Designing a nanobody against a Marivivens monooxygenase

How can a few loops grip a surface made of a protein strand and the helices beside it? The site considered here, on an antibiotic biosynthesis monooxygenase from Marivivens, mixes backbone groups, greasy side chains and charges. A binder has to cover the nonpolar parts while finding partners for the polar groups it takes away from water.

The target sequence is: MYKFIISIDCLPGTRGKILERAPEAQAATRAEEGCIQYDFFACTDKPDRLVFVETGVDQAAHDFHMEQQHTKDFIAYHEQFNEKLVFETINVASGE

The starting nanobody is: QVQLVESGGGLVQAGGSLRLSCAASRSSIFYYIMGWYRQAPGKQRELVADIKLGGTAKYADSVKGRFTIARDNAKNTAYLQMNSLKPEDTAVYYCNADPVSRNLEELWGQGTQVTVSS

Folding the sequences together gives this model.
Amino acid sequence: MYKFIISIDCLPGTRGKILERAPEAQAATRAEEGCIQYDFFACTDKPDRLVFVETGVDQAAHDFHMEQQHTKDFIAYHEQFNEKLVFETINVASGE
Amino acid sequence: QVQLVESGGGLVQAGGSLRLSCAASRSSIFYYIMGWYRQAPGKQRELVADIKLGGTAKYADSVKGRFTIARDNAKNTAYLQMNSLKPEDTAVYYCNADPVSRNLEELWGQGTQVTVSS
């Protein structure tokens, strides 16, 4: 299992441009067999900040996600509006 | 440890072309902004080009229209296509990987010499 938290500080006034495409990105990513979670969150009091959480079953699922055209297109789209992007890997403890 | 290995440098006549490659070992380049820097003797190292995760590229004014940066995440490699080379492009070219993740460190290649003769 992998979990990433991706924080984006958007260029002023551009968060809405990313969030307009978020439902499409969520639907396409959630349709992938290995996807557990793919959710976007807008910061309530920082209008240029958003976060999305990506969880998948294993590295092969992440590799598949990165190879998809919808993923490549969305990354190319939203990075035009990133003032700063931070990618954080979350270590998930084993469950029994 | 992750290493960046540059290749494709060498001697070329003015007006010629070279393609530099930067291959990463043991880690995906996906989590990095990939870049090329150059340093001529007696000068400061300068950014030539960089390319974000999704392919958005930025270039130094001195190389715009002549150089093209690309990345191939599947091959774990970044490229710098250098066309219409000039003697002032002579330098050691360094590959750089600037991480977007706090768990990763910035990486530098050892450099590859590009020499443009007139």

Numbering runs sequentially along each chain, with no antibody scheme. Nothing was measured in a lab, and both structures and outcomes come from computation. Each variant is compared with its parent, the best design up to that point.

At the start, the nanobody's CDR1 loop lies against target M66 and F87, CDR2 surrounds target E79 on a helix, and CDR3 runs along target L85 to E88.

What happens when Y31I in CDR1 is combined with S101R in CDR3? The variant ranks lower. In the parent, binder Y31 rests on target F87 and binder S101 only grazes it. The variant cannot be placed reliably on the target, so its contacts are unknown and neither edit can be blamed alone.

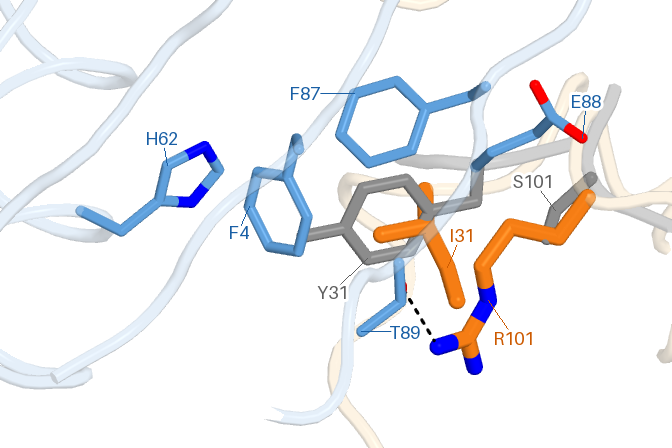
Y31I and S101R near target H62, F87 and T89, with old side chains in gray, new ones in orange and target residues in blue. In every panel, a dashed line is a polar contact in that particular model; some don't hold up in repeat predictions, and the text doesn't count them.

How does G55Y in CDR2 fare? It is expected to hurt. Binder G55 hydrogen-bonds to target E79 through its backbone, and with tyrosine there is no dependable binding position. Glycine allows backbone angles that other residues resist, which this turn may need.

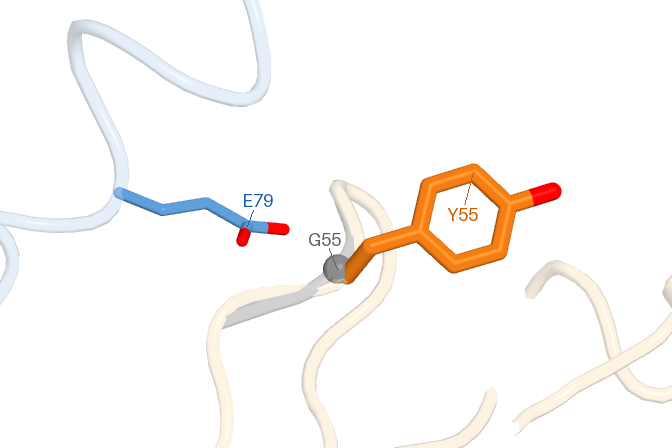
G55Y beside target E79.

What about G54Y, next door? This variant ranks worse. Binder G54 also offers its backbone to target E79, and the edit leaves the complex uncertain. A large ring may crowd the target helix or distort the loop. The parent keeps both glycines.

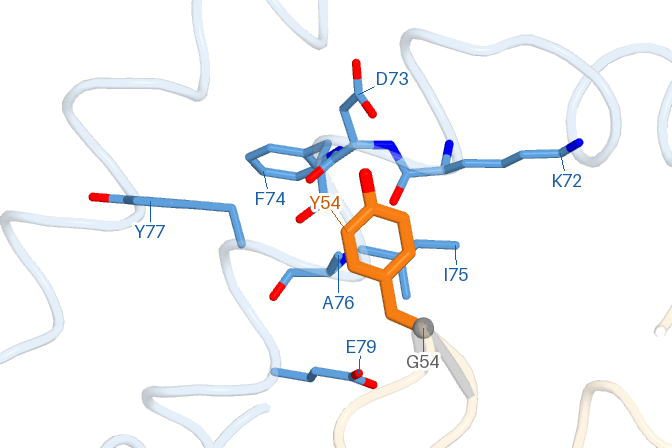
G54Y laid onto the parent's pose, near target I75, A76 and E79.

What does K52R, one positive residue for another in CDR2, do? It lowers the ranking. Binder K52 lies against target E79, whereas the arginine variant finds no convincing placement. Charge is conserved, so the broader tip of arginine may be the difficulty.

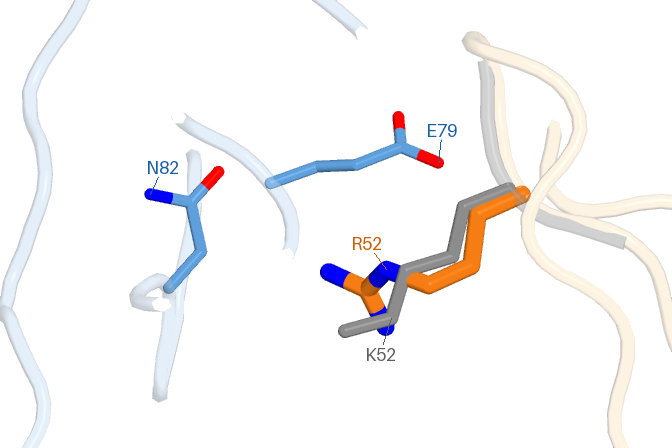
K52R with target E79 and N82.

How does S101E in CDR3 compare? It ranks higher. Where serine hardly reached target F87, glutamate lies against the ring and hydrogen-bonds to both the side chain and backbone of target T89. Binder R102 also gains a backbone-to-backbone hydrogen bond with F87. The longer side chain seems to fasten CDR3 further along the strand, and S101E is carried forward.

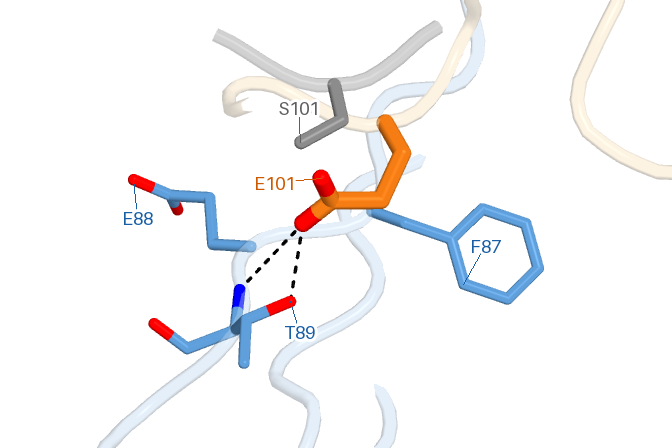
S101E with target F87, E88 and T89.

What follows from V100A in CDR3? The variant ranks far lower. Binder V100 nestles against target L85 and F87 and bonds to the F87 backbone. Alanine could in principle keep that bond, yet no reliable complex emerges. This parent probably depends on the nonpolar contact of valine's extra methyl groups.

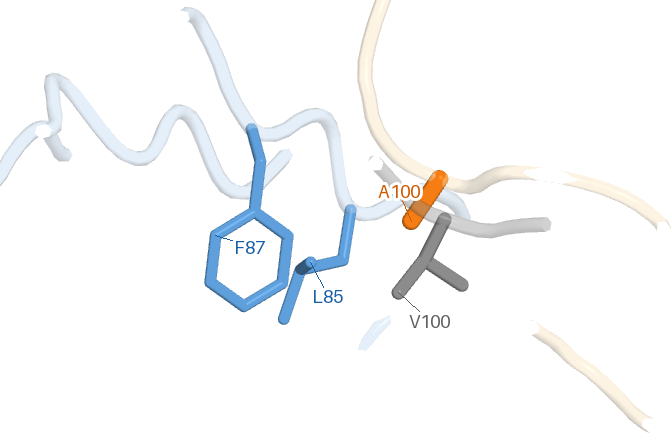
V100A with target L85 and F87.

What is the effect of K52Y? It is expected to hurt badly. In this parent, binder K52 touches target E79 and hydrogen-bonds to the backbone of target N82. The tyrosine variant has no trustworthy placement. Together with the arginine result, this suggests a space suited to a slender, flexible side chain with a small charged tip.

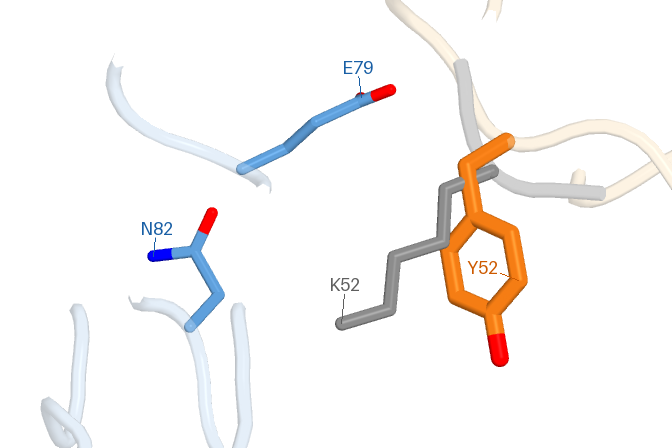
K52Y with target E79 and N82.

What does R102K in CDR3 change? The ranking stays about level. Like arginine, lysine forms a salt bridge with target E88 and a backbone bond with target F87, and it also touches target V86. Binder F30 loses contact with target I75, at no evident net cost. The two positive residues seem interchangeable here, and the parent is retained.

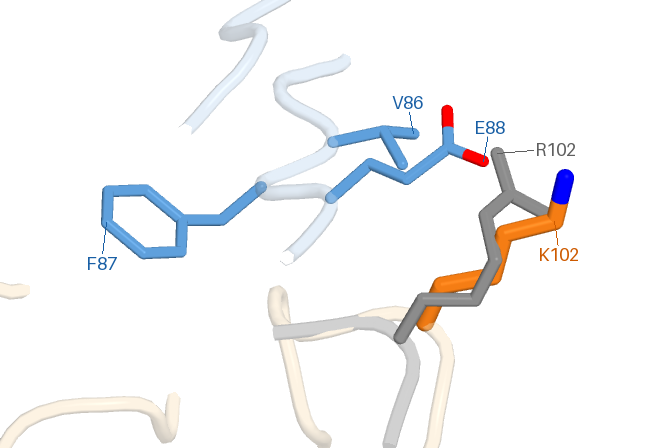
R102K with target V86, F87 and E88.

How does Y31I do by itself? It ranks worse. Binder Y31 hydrogen-bonds to target H62 and rests on target F87, while isoleucine holds no lasting contact with the target. Binder F30 again slips off target I75. The likely cost is that position 31 drops out of the interface altogether.

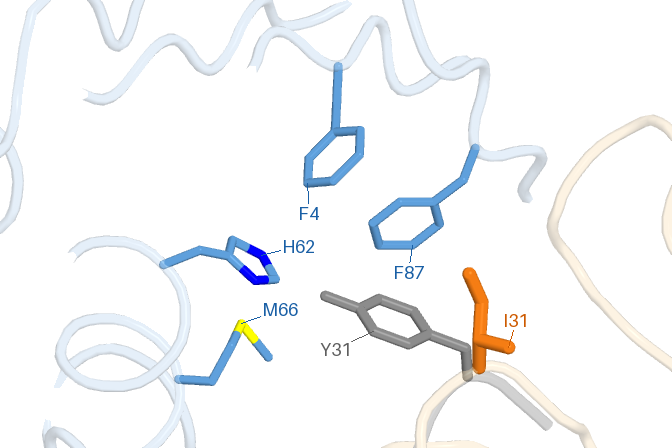
Y31I with target H62, M66 and F87.

What comes of making L53F and T56Q together in CDR2? The pair ranks much lower. Both original residues bond to target E79 through their backbones, and T56 adds a side-chain hydrogen bond and close contact. The variant cannot be positioned with confidence. Added bulk or the lost hydroxyl could upset the arrangement around E79, but the two edits are not separated.

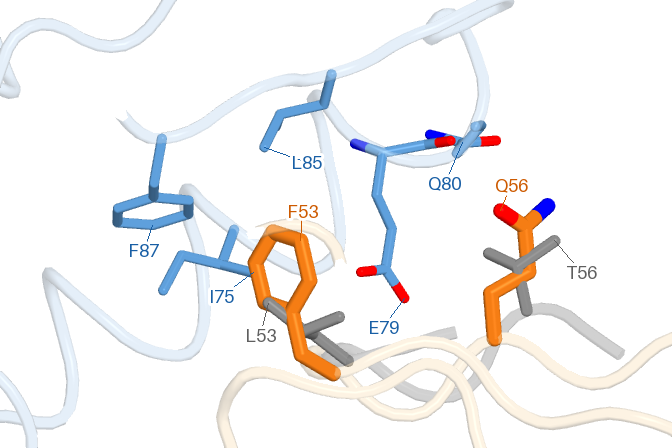
L53F and T56Q near target I75, E79 and L85.

What does I33Y in CDR1 do? It is expected to help. Isoleucine made no lasting contact, but tyrosine lies along target K84 and hydrogen-bonds to the backbone of target L85. Binder D98 gains a salt bridge with K84, binder P99 a backbone hydrogen bond to it, and binder K52 a bond to the backbone of target E83, although binder F30 leaves target I75. The ring and hydroxyl appear to bring this target loop firmly into the interface. I33Y joins the parent.

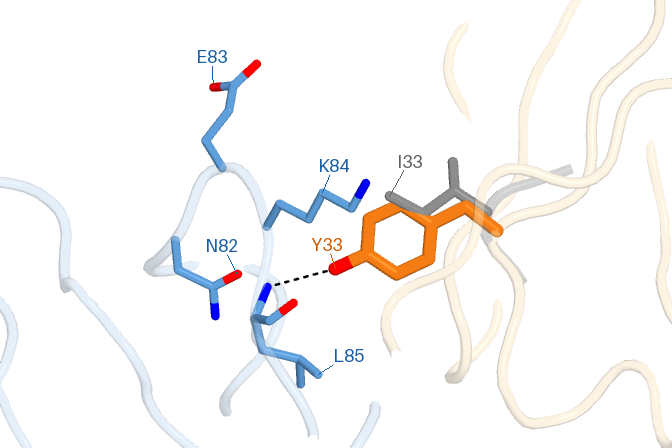
I33Y with target N82, E83, K84 and L85.

How does F30R in CDR1 fare together with V100A? The variant ranks better. Binder F30 lay against target H62, M66 and F87. Arginine keeps the M66 contact and forms salt bridges with target D63 and E67, a natural match for this acidic helix. Binder A100 gives up valine's contacts with target K84 and L85 but still touches F87 and bonds to its backbone. Binder Y31 regains its bond to H62, while binder K52 and E101 lose their bonds to the backbones of target E83 and T89, respectively.

Since V100A alone hurt an earlier parent, the new salt bridges, or Y33 now holding K84 and L85, may make up for the smaller side chain. Neither edit is tested alone on this parent, so the credit stays with the pair, and both are kept.

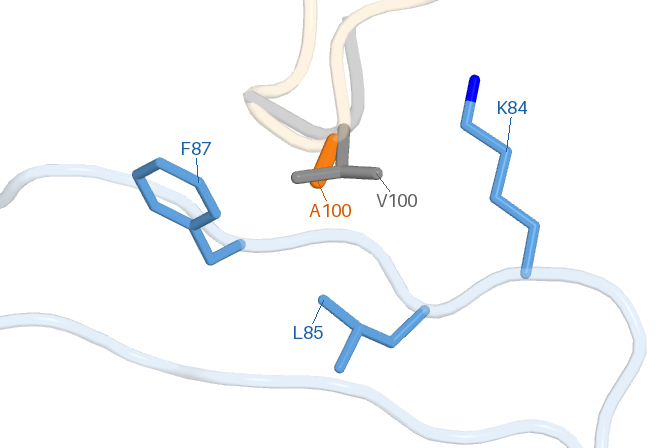
V100A with target K84, L85 and F87.

What about A57T in CDR2 along with R102K? The ranking hardly moves. Neither alanine nor threonine at binder position 57 holds on to the target, and lysine reproduces arginine's contacts with target V86, F87 and E88. With the interface essentially the same, the parent stands.

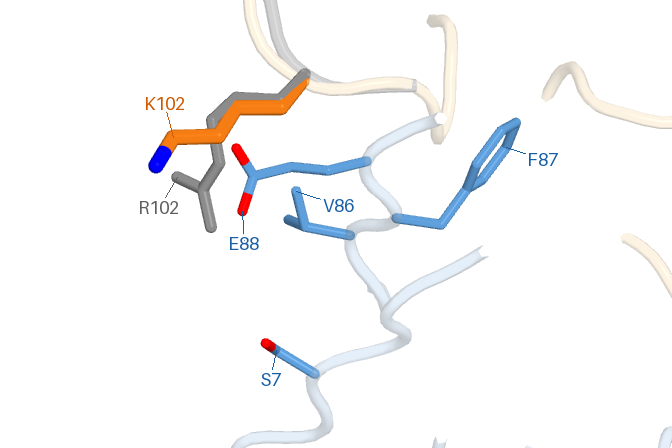
R102K with target S7, V86, F87 and E88.

And R102K alone on this parent? It ranks about the same. The salt bridge to target E88, the backbone bond to F87 and the contact with V86 all persist. This suggests that A57T was also close to neutral. Arginine stays.

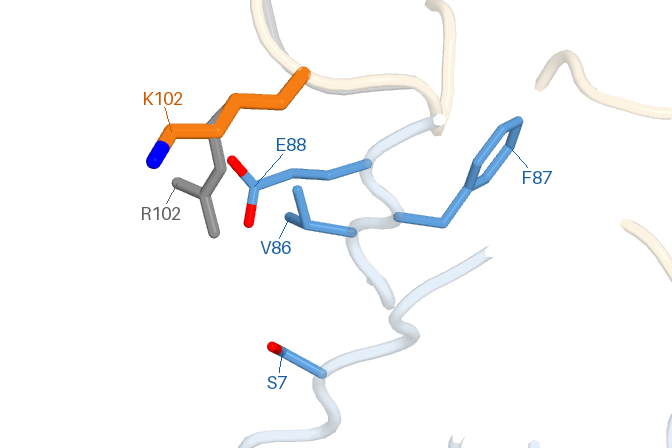
R102K by itself, with target S7, V86, F87 and E88.

How does Y33E in CDR1 turn out? It ranks far worse. Tyrosine's contact with target K84 and its bond to the L85 backbone vanish, and glutamate forms nothing lasting in their place, despite the lysine's opposite charge. Binder R30 also loses target M66, binder Y31 its bond to target H62, and binder K52 its bond to the target E79 backbone. Tyrosine's reach and flat surface seem to steady contacts well beyond its own.

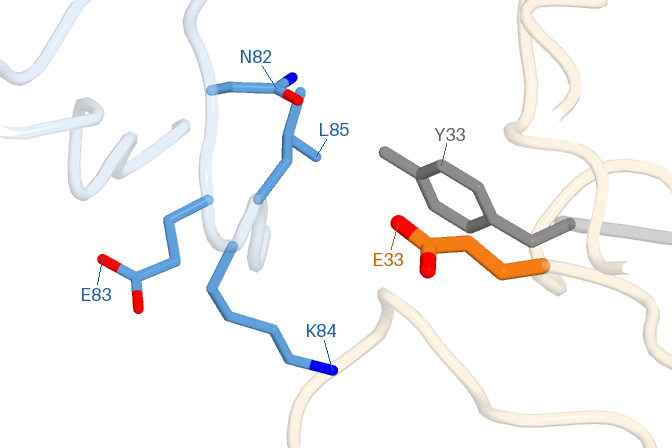
Y33E with target N82, E83, K84 and L85.

What happens with Y31D in CDR1 plus R102Y in CDR3? The variant ranks roughly level with the parent. Aspartate loses the bond to target H62 but, unlike isoleucine earlier, stays against target F87. Tyrosine at 102 gives up the salt bridge to target E88 while still touching V86 and E88 and bonding to the F87 backbone. Neither lost interaction looks essential, though the edits could offset each other. They are not kept.

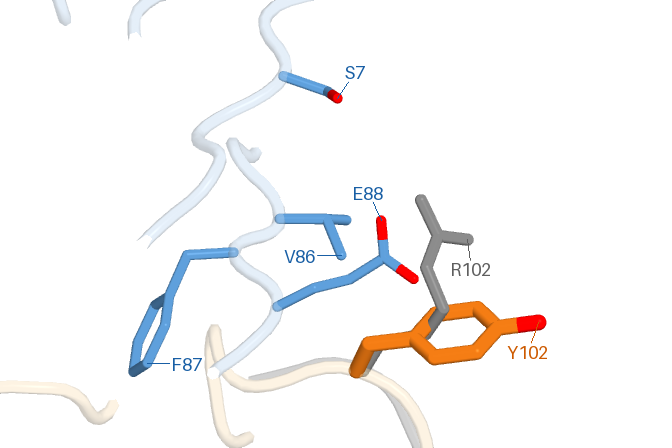
R102Y with target S7, V86, F87 and E88.

The best design overall carries F30R, I33Y, V100A and S101E. It ranks far higher than the start, and its interface is predicted with confidence.

Its sequence is: QVQLVESGGGLVQAGGSLRLSCAASRSSIRYYYMGWYRQAPGKQRELVADIKLGGTAKYADSVKGRFTIARDNAKNTAYLQMNSLKPEDTAVYYCNADPAERNLEELWGQGTQVTVSS

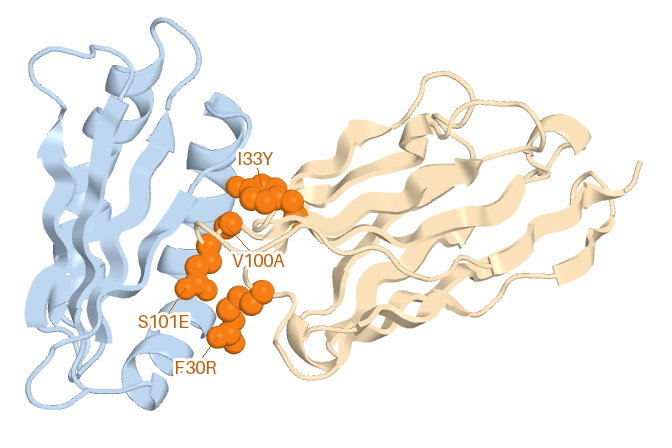
The whole final complex, with the target in pale blue, the binder in pale orange and the side chains that differ from the start as orange spheres.

What does this target want from a binder? Along the strand, the predictions favor CDR3 backbone pairing with target F87 at binder positions 100 and 102, and a glutamate at 101 that reaches target T89. At target K84 and L85 they favor tyrosine at binder 33, supported by D98 and P99. Around target E79 they favor the original CDR2, with lysine at 52, glycines at 54 and 55, and L53 and T56 left in place. Arginine at binder 30 suits target D63 and E67, though it is favored only as a pair with A100. Binder 31 seems to need a side chain that stays against F87, while 102 accepts arginine or lysine and, alongside Y31D, tyrosine.

The predictions argue against bulkier residues in the CDR2 turn, isoleucine at 31, glutamate at 33, and alanine at 100 in a design lacking R30 and Y33.